# Fitting a minibinder to a YfbU family protein

This site poses a problem of mixed chemistry: aromatic and aliphatic side chains lie along the target's helices, interspersed with acids, amides and arginines. Covering such a surface means excluding water from the greasy parts without stranding the polar ones. The target is a YfbU family protein from Moellerella wisconsensis, possibly just one domain of it.

Target sequence: MKLTPIEKLQLLMLCDIYKQSNIQGNFNPQLIEDAIRSGNSWVIEENYASLINQPDIDDNKVALVFQILAMYRTIKSSYDKLSEADKQRLSEKLQPFGREKDLQFCGFDANLEADYFSIANMLKKSKRFIEITGLDSDSHTLMLPTYQKMLTVYTPLFNTRHMAEKLSVDDLIRIFSIRYESH

Starting minibinder, 66 residues: MSSRRIRLRALLRDDRPDSPAARIVRDVFGVGLDDEISERQARIIRAYLPLAMGPAEAARQLRPPR

Predicted structure:
Amino acid sequence: MKLTPIEKLQLLMLCDIYKQSNIQGNFNPQLIEDAIRSGNSWVIEENYASLINQPDIDDNKVALVFQILAMYRTIKSSYDKLSEADKQRLSEKLQPFGREKDLQFCGFDANLEADYFSIANMLKKSKRFIEITGLDSDSHTLMLPTYQKMLTVYTPLFNTRHMAEKLSVDDLIRIFSIRYESH
Amino acid sequence: MSSRRIRLRALLRDDRPDSPAARIVRDVFGVGLDDEISERQARIIRAYLPLAMGPAEAARQLRPPR
């Protein structure tokens, strides 16, 4: 780790504040101060590098999660507007996975889709898309291929000029039917 | 060191409040035309719009990057 003189001064001042504040945190201010004062800044990297060198998530992954959640927002608002007869028809057409709970966002696999899982979790923490359940759900199975198939049906139906319009029951049947098609 | 901030309208060719792109960004990201956004937010919005409206329409709605 290479620190400029101003960065060293800033860190030293922050260490003094941290020590006086009685914070029970994840950092050792005395170690950091001693490392800077002795010219041993390598100690800071040794103790914190894995924490501070985490690469940022790809912007395209963030954009895709926004699109998936925007789709589910539209699905939820459209489903809630359906008549009971249309809800029953939807359920019958999508058997055995046509109940309201089967139409909800399922999250991502926390291990195999870790970046997408992390993005959805951060959206929940930042209070975005809060009407969608399961933002922090671990699906325990790959969901991204399923969501992408659903988007191939959804996107042509719902271009930007029609964002305020609700999906019909037939639209919902088409979107959810693709979940299980081989492609 | 510091991220430059621009207004959302700087990304859009059609910067009317009711333009297709302005409505999508407001609905999905909670950002109005006169709100300041970071360079990263601008990149995410530029990546999102082709997904929401298709590449051809997004190209018509977005100003090219500098």
């Amino acid at each position: 780790m290479k620190l400029t003189p101003i960065e060293k001064l800033q860190l030293l001042m922050l260490c003094d504040i941290y020590k006086q504040s009685n914070i029970q945190g994840n950092f050792n201010p005395q170690l950091i101060e001693d490392a800077i004062r002795s010219g041993n800044s390598w100690v800071i990297e040794e103790n914190y590098a894995s924490l501070i060198n985490q690469p940022d998530i790809d912007d395209n992954k963030v954009a895709l999660v926004f699109q998936i959640l925007a789709m589910y927002r539209t699905i939820k608002s459209s489903y809630d507007k359906l008549s009971e007869a249309d809800k029953q028809r939807l359920s019958e057409k999508l058997q055995p996975f046509g109940r309201e709970k089967d139409l909800q966002f399922c999250g991502f696999d926390a291990n195999l889709e870790a970046d997408y899982f992390s993005i959805a979790n951060m959206l929940k923490k930042s209070k975005r898309f809060i009407e969608i359940t399961g933002l922090d759900s671990d699906s325990h199975t790959l969901m991204l291929p399923t969501y992408q198939k659903m988007l191939t049906v959804y996107t042509p139906l719902f271009n930007t000029r029609h964002m305020a319009e609700k999906l019909s029951v037939d639209d919902l049947i088409r979107i959810f039917s693709i979940r299980y098609e081989s492609h | 060191m510091s991220s430059r901030r621009i207004r959302l309208r700087a990304l859009l060719r059609d910067d009317r409040p009711d333009s297709p792109a302005a409505r999508i960004v407001r609905d999905v990201f909670g950002v109005g035309l006169d709100d300041e956004i970071s360079e990263r937010q601008a990149r995410i919005i530029r990546a999102y719009l082709p997904l929401a409206m298709g590449p051809a329409e997004a190209a018509r709605q977005l100003r090219p990057p500098r």

All structures and binding outcomes here are computed predictions, and none comes from an assay. Each trial modifies the template, the best design so far. The starting design has no reliably modelled position on the target.

## Trial 1: R26->H

R26, in binder helix 1, has no assignable contacts, and trading it for the shorter, mostly neutral histidine is expected to make little difference. The placement stays uncertain, and the template is unchanged.

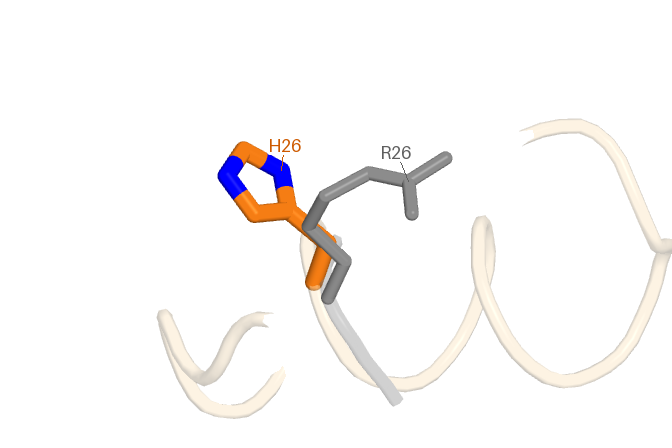
R26->H, with no target residue near enough to draw; close-ups show old side chains in gray, new ones in orange and target residues in blue. Dashes in these pictures mark polar contacts in a single prediction; the description keeps to bonds found in a majority of the models.

## Trial 2: L51->I

Isoleucine moves the side-chain branch closer to the backbone at binder L51, a helix 2 residue with no established partners. The substitution is expected to hurt and is dropped. Isoleucine generally suits helices less well, but with neither design reliably docked, contacts offer no explanation.

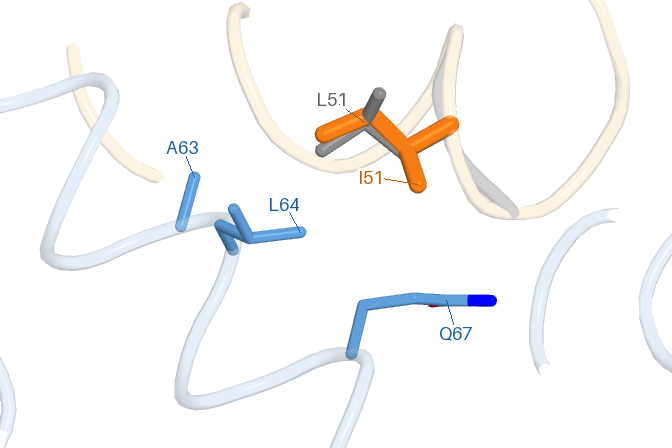
L51->I with target A63, L64 and Q67.

## Trial 3: I24->N, I44->V, Y48->L

The binder gains an amide in helix 1 and smaller side chains in helix 2, all at positions whose contacts are unknown. Together the substitutions are expected to hurt, so none is kept. Docking remains uncertain, and their effects cannot be separated.

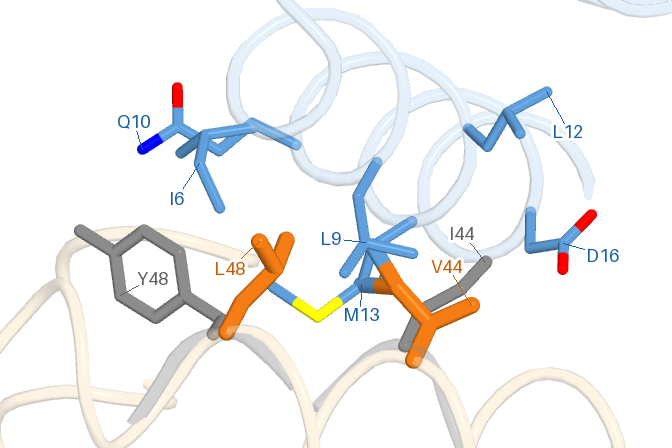
Y48->L and I44->V, with the old binder laid onto the new pose, near target I6, L9, Q10, L12, M13 and D16.

## Trial 4: Y48->F

This substitution removes only the hydroxyl from binder Y48, still without known partners in helix 2. It is expected to help, and F48 enters the template.

A credible complex now emerges, with the ring against target F66 and Q67. Plausibly this spot welcomes an aromatic ring but cannot satisfy a hydroxyl shielded from water.

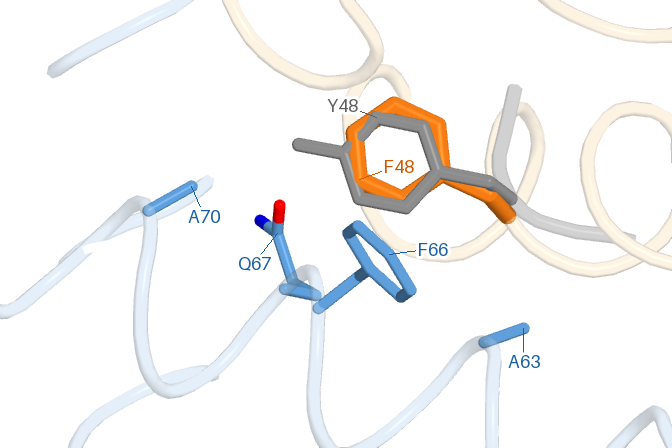
Y48->F with target A63, F66, Q67 and A70.

## Trial 5: I37->L, R40->S, A56->E

Binder I37, in a loop, and A56, in helix 3, make no lasting contact with the target. R40, in helix 2, lies against target D56, forms salt bridges with D56 and D59, and hydrogen-bonds to the I57 backbone. The combination is expected to help, and all three substitutions are carried forward.

None of the new side chains engages the target steadily. Instead, binder R43 settles against target D59, and binder I44 leaves target A63 and gains F66. Helix 2 may sit better without the R40 interactions, but no single substitution can take the credit.

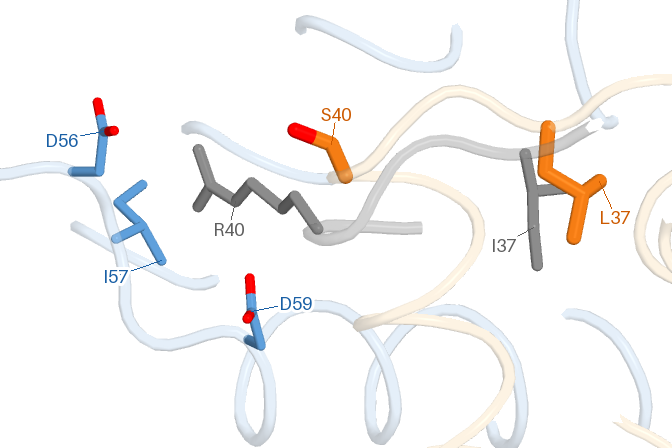
R40->S and I37->L with target D56, I57 and D59.

## Trial 6: D27->Y

Binder D27, in helix 1, reaches the target only through a backbone hydrogen bond to R73. Tyrosine here is expected to help, and it joins the template.

Y27 keeps that bond, rests against target R73, F158 and E165, and hydrogen-bonds to T74, including its backbone. Elsewhere, the binder's A52 backbone gains a hydrogen bond to target N159, while its V28 backbone loses one to R128. Tyrosine probably suits this mixed patch because the ring covers nonpolar surface while the hydroxyl finds a polar partner.

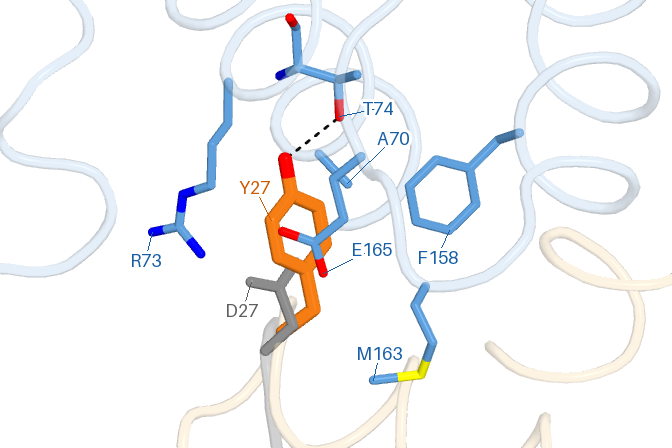
D27->Y with target A70, R73, T74, F158, M163 and E165.

## Trial 7: A52->Y

A large ring replaces the methyl of binder A52, the helix 2 residue whose backbone bonds to target N159. This is expected to hurt badly, so alanine stays.

Y52 touches target F158, and backbone hydrogen bonds appear from binder V28 to target R128 and from binder L51 to target Q67. The N159 bond is lost, however, suggesting that the bulk pushes the binder out of its close fit.

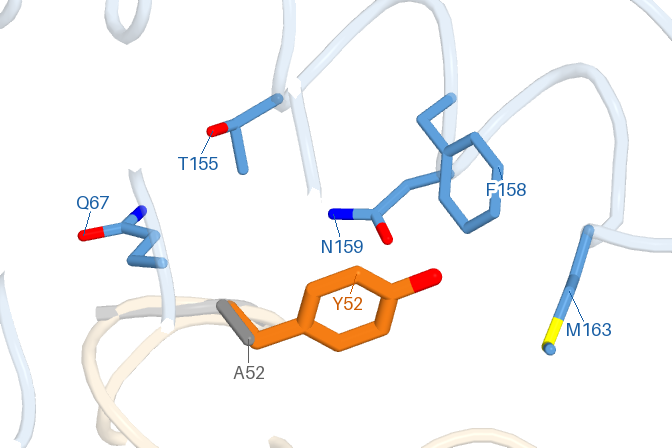
A52->Y with target Q67, T155, F158, N159 and M163.

## Trial 8: Y27->L

Binder Y27 contacts target R73, T74, F158 and E165, and leucine offers a hydrophobic side chain without ring or hydroxyl. The substitution is expected to hurt severely and is discarded.

Only the backbone bond to R73 survives at this position, while binder I44 picks up target D59. Hydrophobicity alone appears insufficient, as leucine lacks tyrosine's reach, flat face and hydrogen bonding.

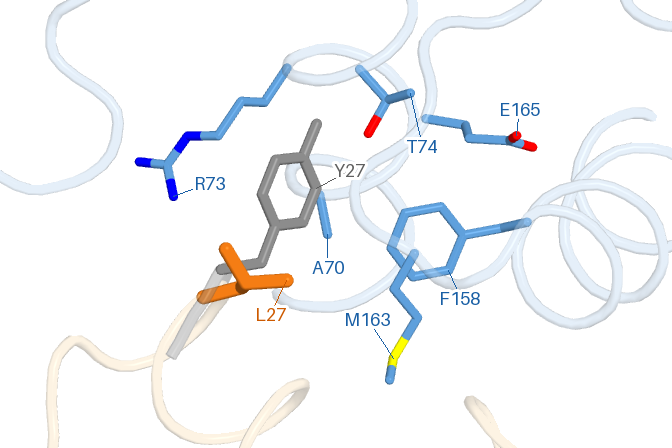
Y27->L with target A70, R73, T74, F158, M163 and E165.

## Trial 9: Y27->N, F29->I, A52->Q

Along with binder Y27 and its contacts around target T74, this trial replaces F29, which lies against target F66 from helix 1, and A52, which bonds to target N159. The set is expected to hurt greatly, and the template stands.

N27 retains just the backbone bond to R73. I29 still meets F66 and adds a backbone bond to target R128. Q52 exchanges N159 for F158, as Y52 does, and the same V28 and L51 backbone bonds appear. The losses at 27 and 52 are likely contributors, though their shares are unknown.

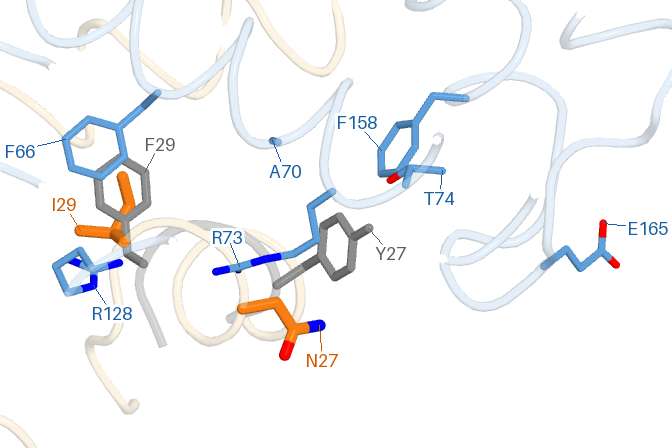
Y27->N and F29->I with target F66, A70, R73, T74, R128, F158 and E165.

## Trial 10: D15->P

Proline restricts the backbone at binder D15, a loop residue with no persistent target partner. It is expected neither to help nor to hurt appreciably, and is not adopted. P15 also stays clear of the target, which probably explains the tolerance.

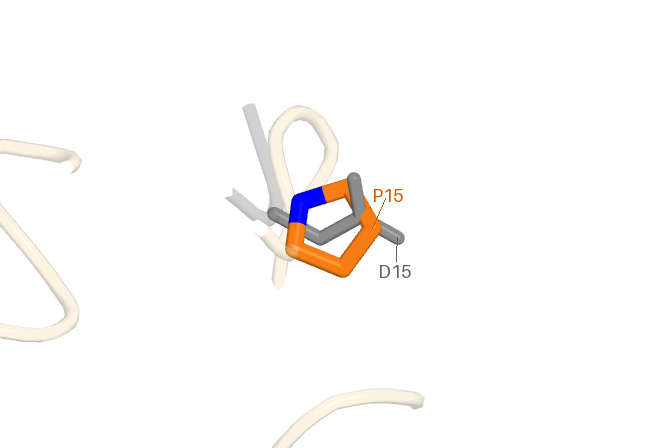
D15->P, with no target residue close enough to draw.

## Trial 11: R43->Y

Binder R43, in helix 2, leans on target D59 and forms a salt bridge with it. Tyrosine in its place is expected to hurt a great deal, so arginine remains. The binder no longer docks convincingly, presumably because a neutral ring cannot replace the charge pairing.

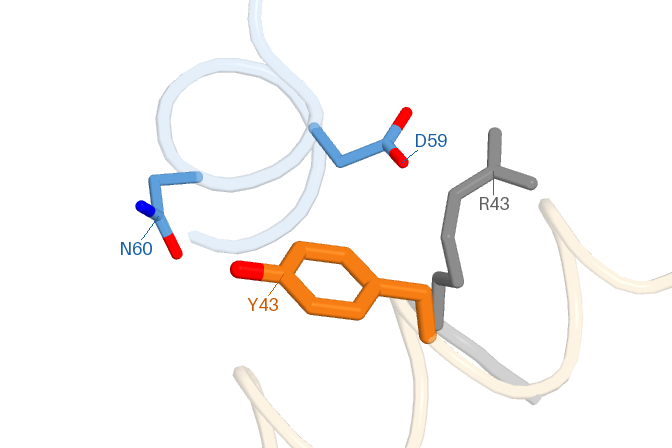
R43->Y with target D59 and N60.

## Trial 12: A10->D

This substitution adds a negative charge at binder A10, a loop position without regular target contact. Binding is expected to stay much the same, and the template keeps alanine. D10 finds no partner either, so its charge probably stays away from the interface.

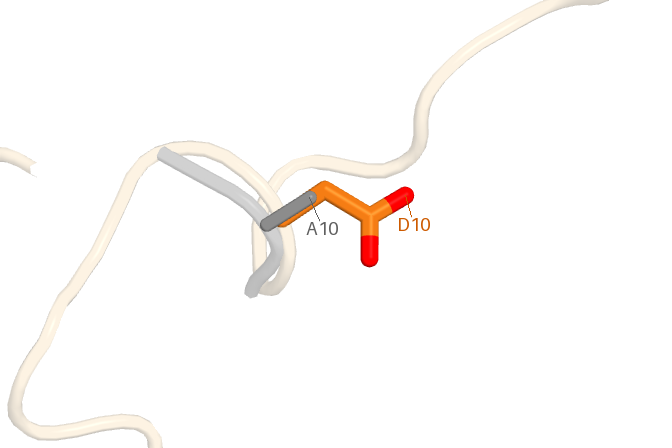
A10->D, with no target residue within drawing range.

## Trial 13: A47->D

Binder A47, in helix 2, only grazes target D59, N60 and A63. An aspartate there is expected to hurt heavily and is set aside. No dependable pose remains. The likely trouble is a carboxylate crowded against the negative D59, so even a light contact may mark a restricted space.

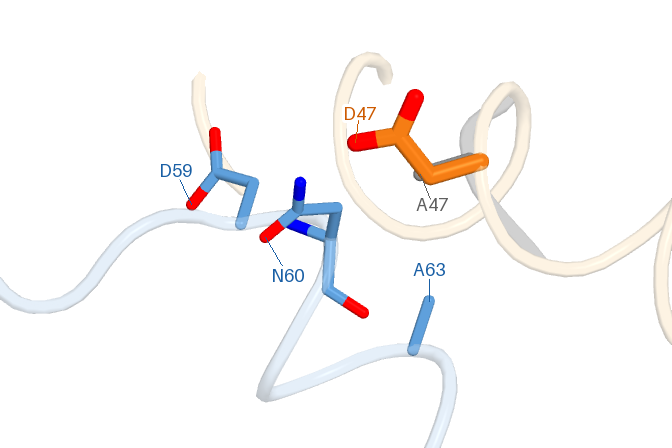
A47->D with target D59, N60 and A63.

## Trial 14: Y27->E, F48->Y, A52->I

In the template, binder Y27 spans the patch around target R73 and T74, F48 meets target F66 and Q67, and A52 bonds to target N159. Replacing all three is expected to hurt substantially, and the template is retained.

The complex loses its defined arrangement. Removing the ring at 27, restoring the hydroxyl at 48 and enlarging 52 each echo an earlier comparison, but this trial cannot apportion the damage.

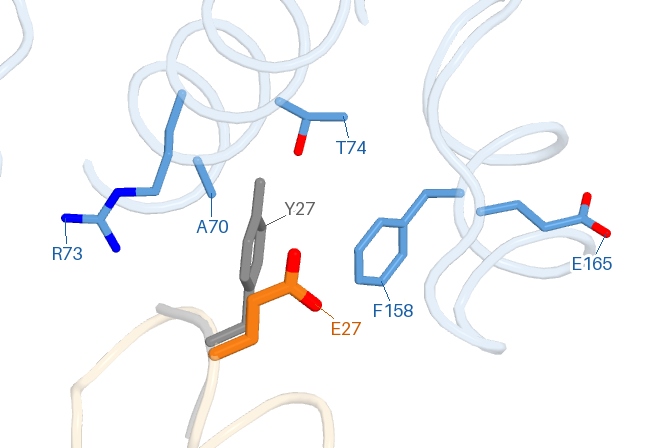
Y27->E with target A70, R73, T74, F158 and E165.

## Trial 15: L51->A

Alanine shortens binder L51, which now nestles against target A63 and L64 from helix 2. The truncation is expected to hurt sharply, so leucine is kept.

A51 makes only a backbone hydrogen bond to target Q67, and binder R43 loses its packing against target D59. Leucine probably fills hydrophobic space that a methyl cannot. The earlier isoleucine result hints that shape matters too, though it comes from an undocked design.

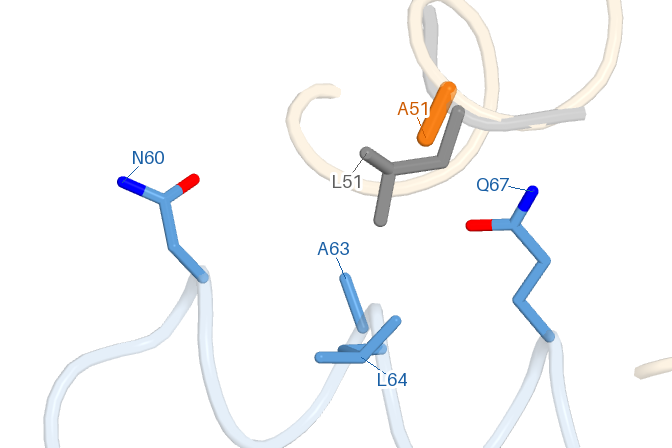
L51->A with target N60, A63, L64 and Q67.

## Trial 16: R23->Y, Y27->Q, V28->M

All three positions lie in binder helix 1, where R23 touches target M163, Y27 contacts R73, T74, F158 and E165, and V28 sits against F66 and A70. These substitutions are expected to hurt drastically, and none is carried forward.

The model can no longer place the binder with confidence. Losing Y27 could account for much of this, so the trial says little about positions 23 and 28 individually.

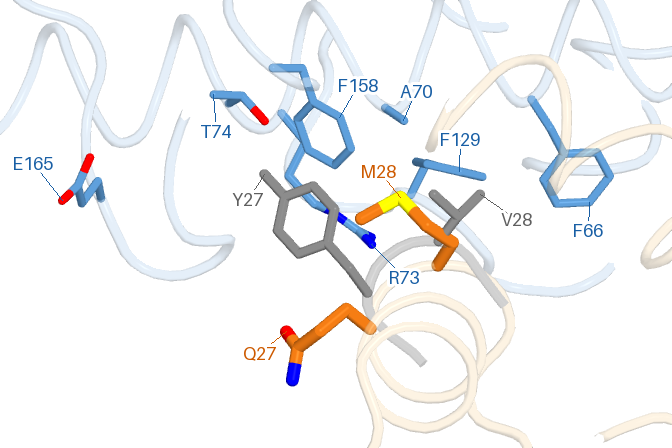
V28->M and Y27->Q with target F66, A70, R73, T74, F129, F158 and E165.

## The final design

The best design is that of trial 6, carrying D27->Y, I37->L, R40->S, Y48->F and A56->E. It is predicted to bind far better than the start, with a confidently modelled interface.

Final sequence: MSSRRIRLRALLRDDRPDSPAARIVRYVFGVGLDDELSESQARIIRAFLPLAMGPEEAARQLRPPR

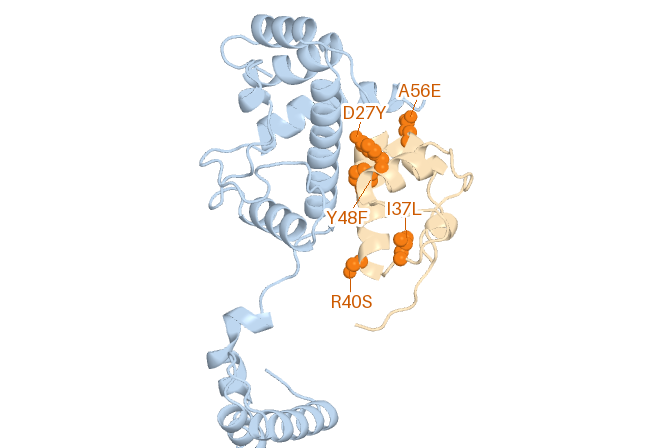
The final complex, with the target pale blue, the binder pale orange and side chains that differ from the start as orange spheres.

## What this target wants

The predictions favor a hydrophobic core supplied by binder helices 1 and 2. Phenylalanine at 48 meets target F66 and Q67, and leucine at 51 covers target A63 and L64. Binder V28, F29 and I44 also gather around target F66, while I24 meets target F158 and R23 meets target M163, although none of these is tested alone.

Around that core, the models prefer tyrosine at binder position 27, where its ring lies against target R73 and F158 and it can hydrogen-bond to T74. They also prefer arginine at 43, opposite target D59, and small alanines at 47 and 52, the latter bonding through its backbone to target N159.

The predictions disfavor a hydroxyl on ring 48, an acid at 47, bulk at 52, truncating L51, and giving up Y27 or R43. Binder loop positions 10 and 15 appear indifferent to the substitutions tried.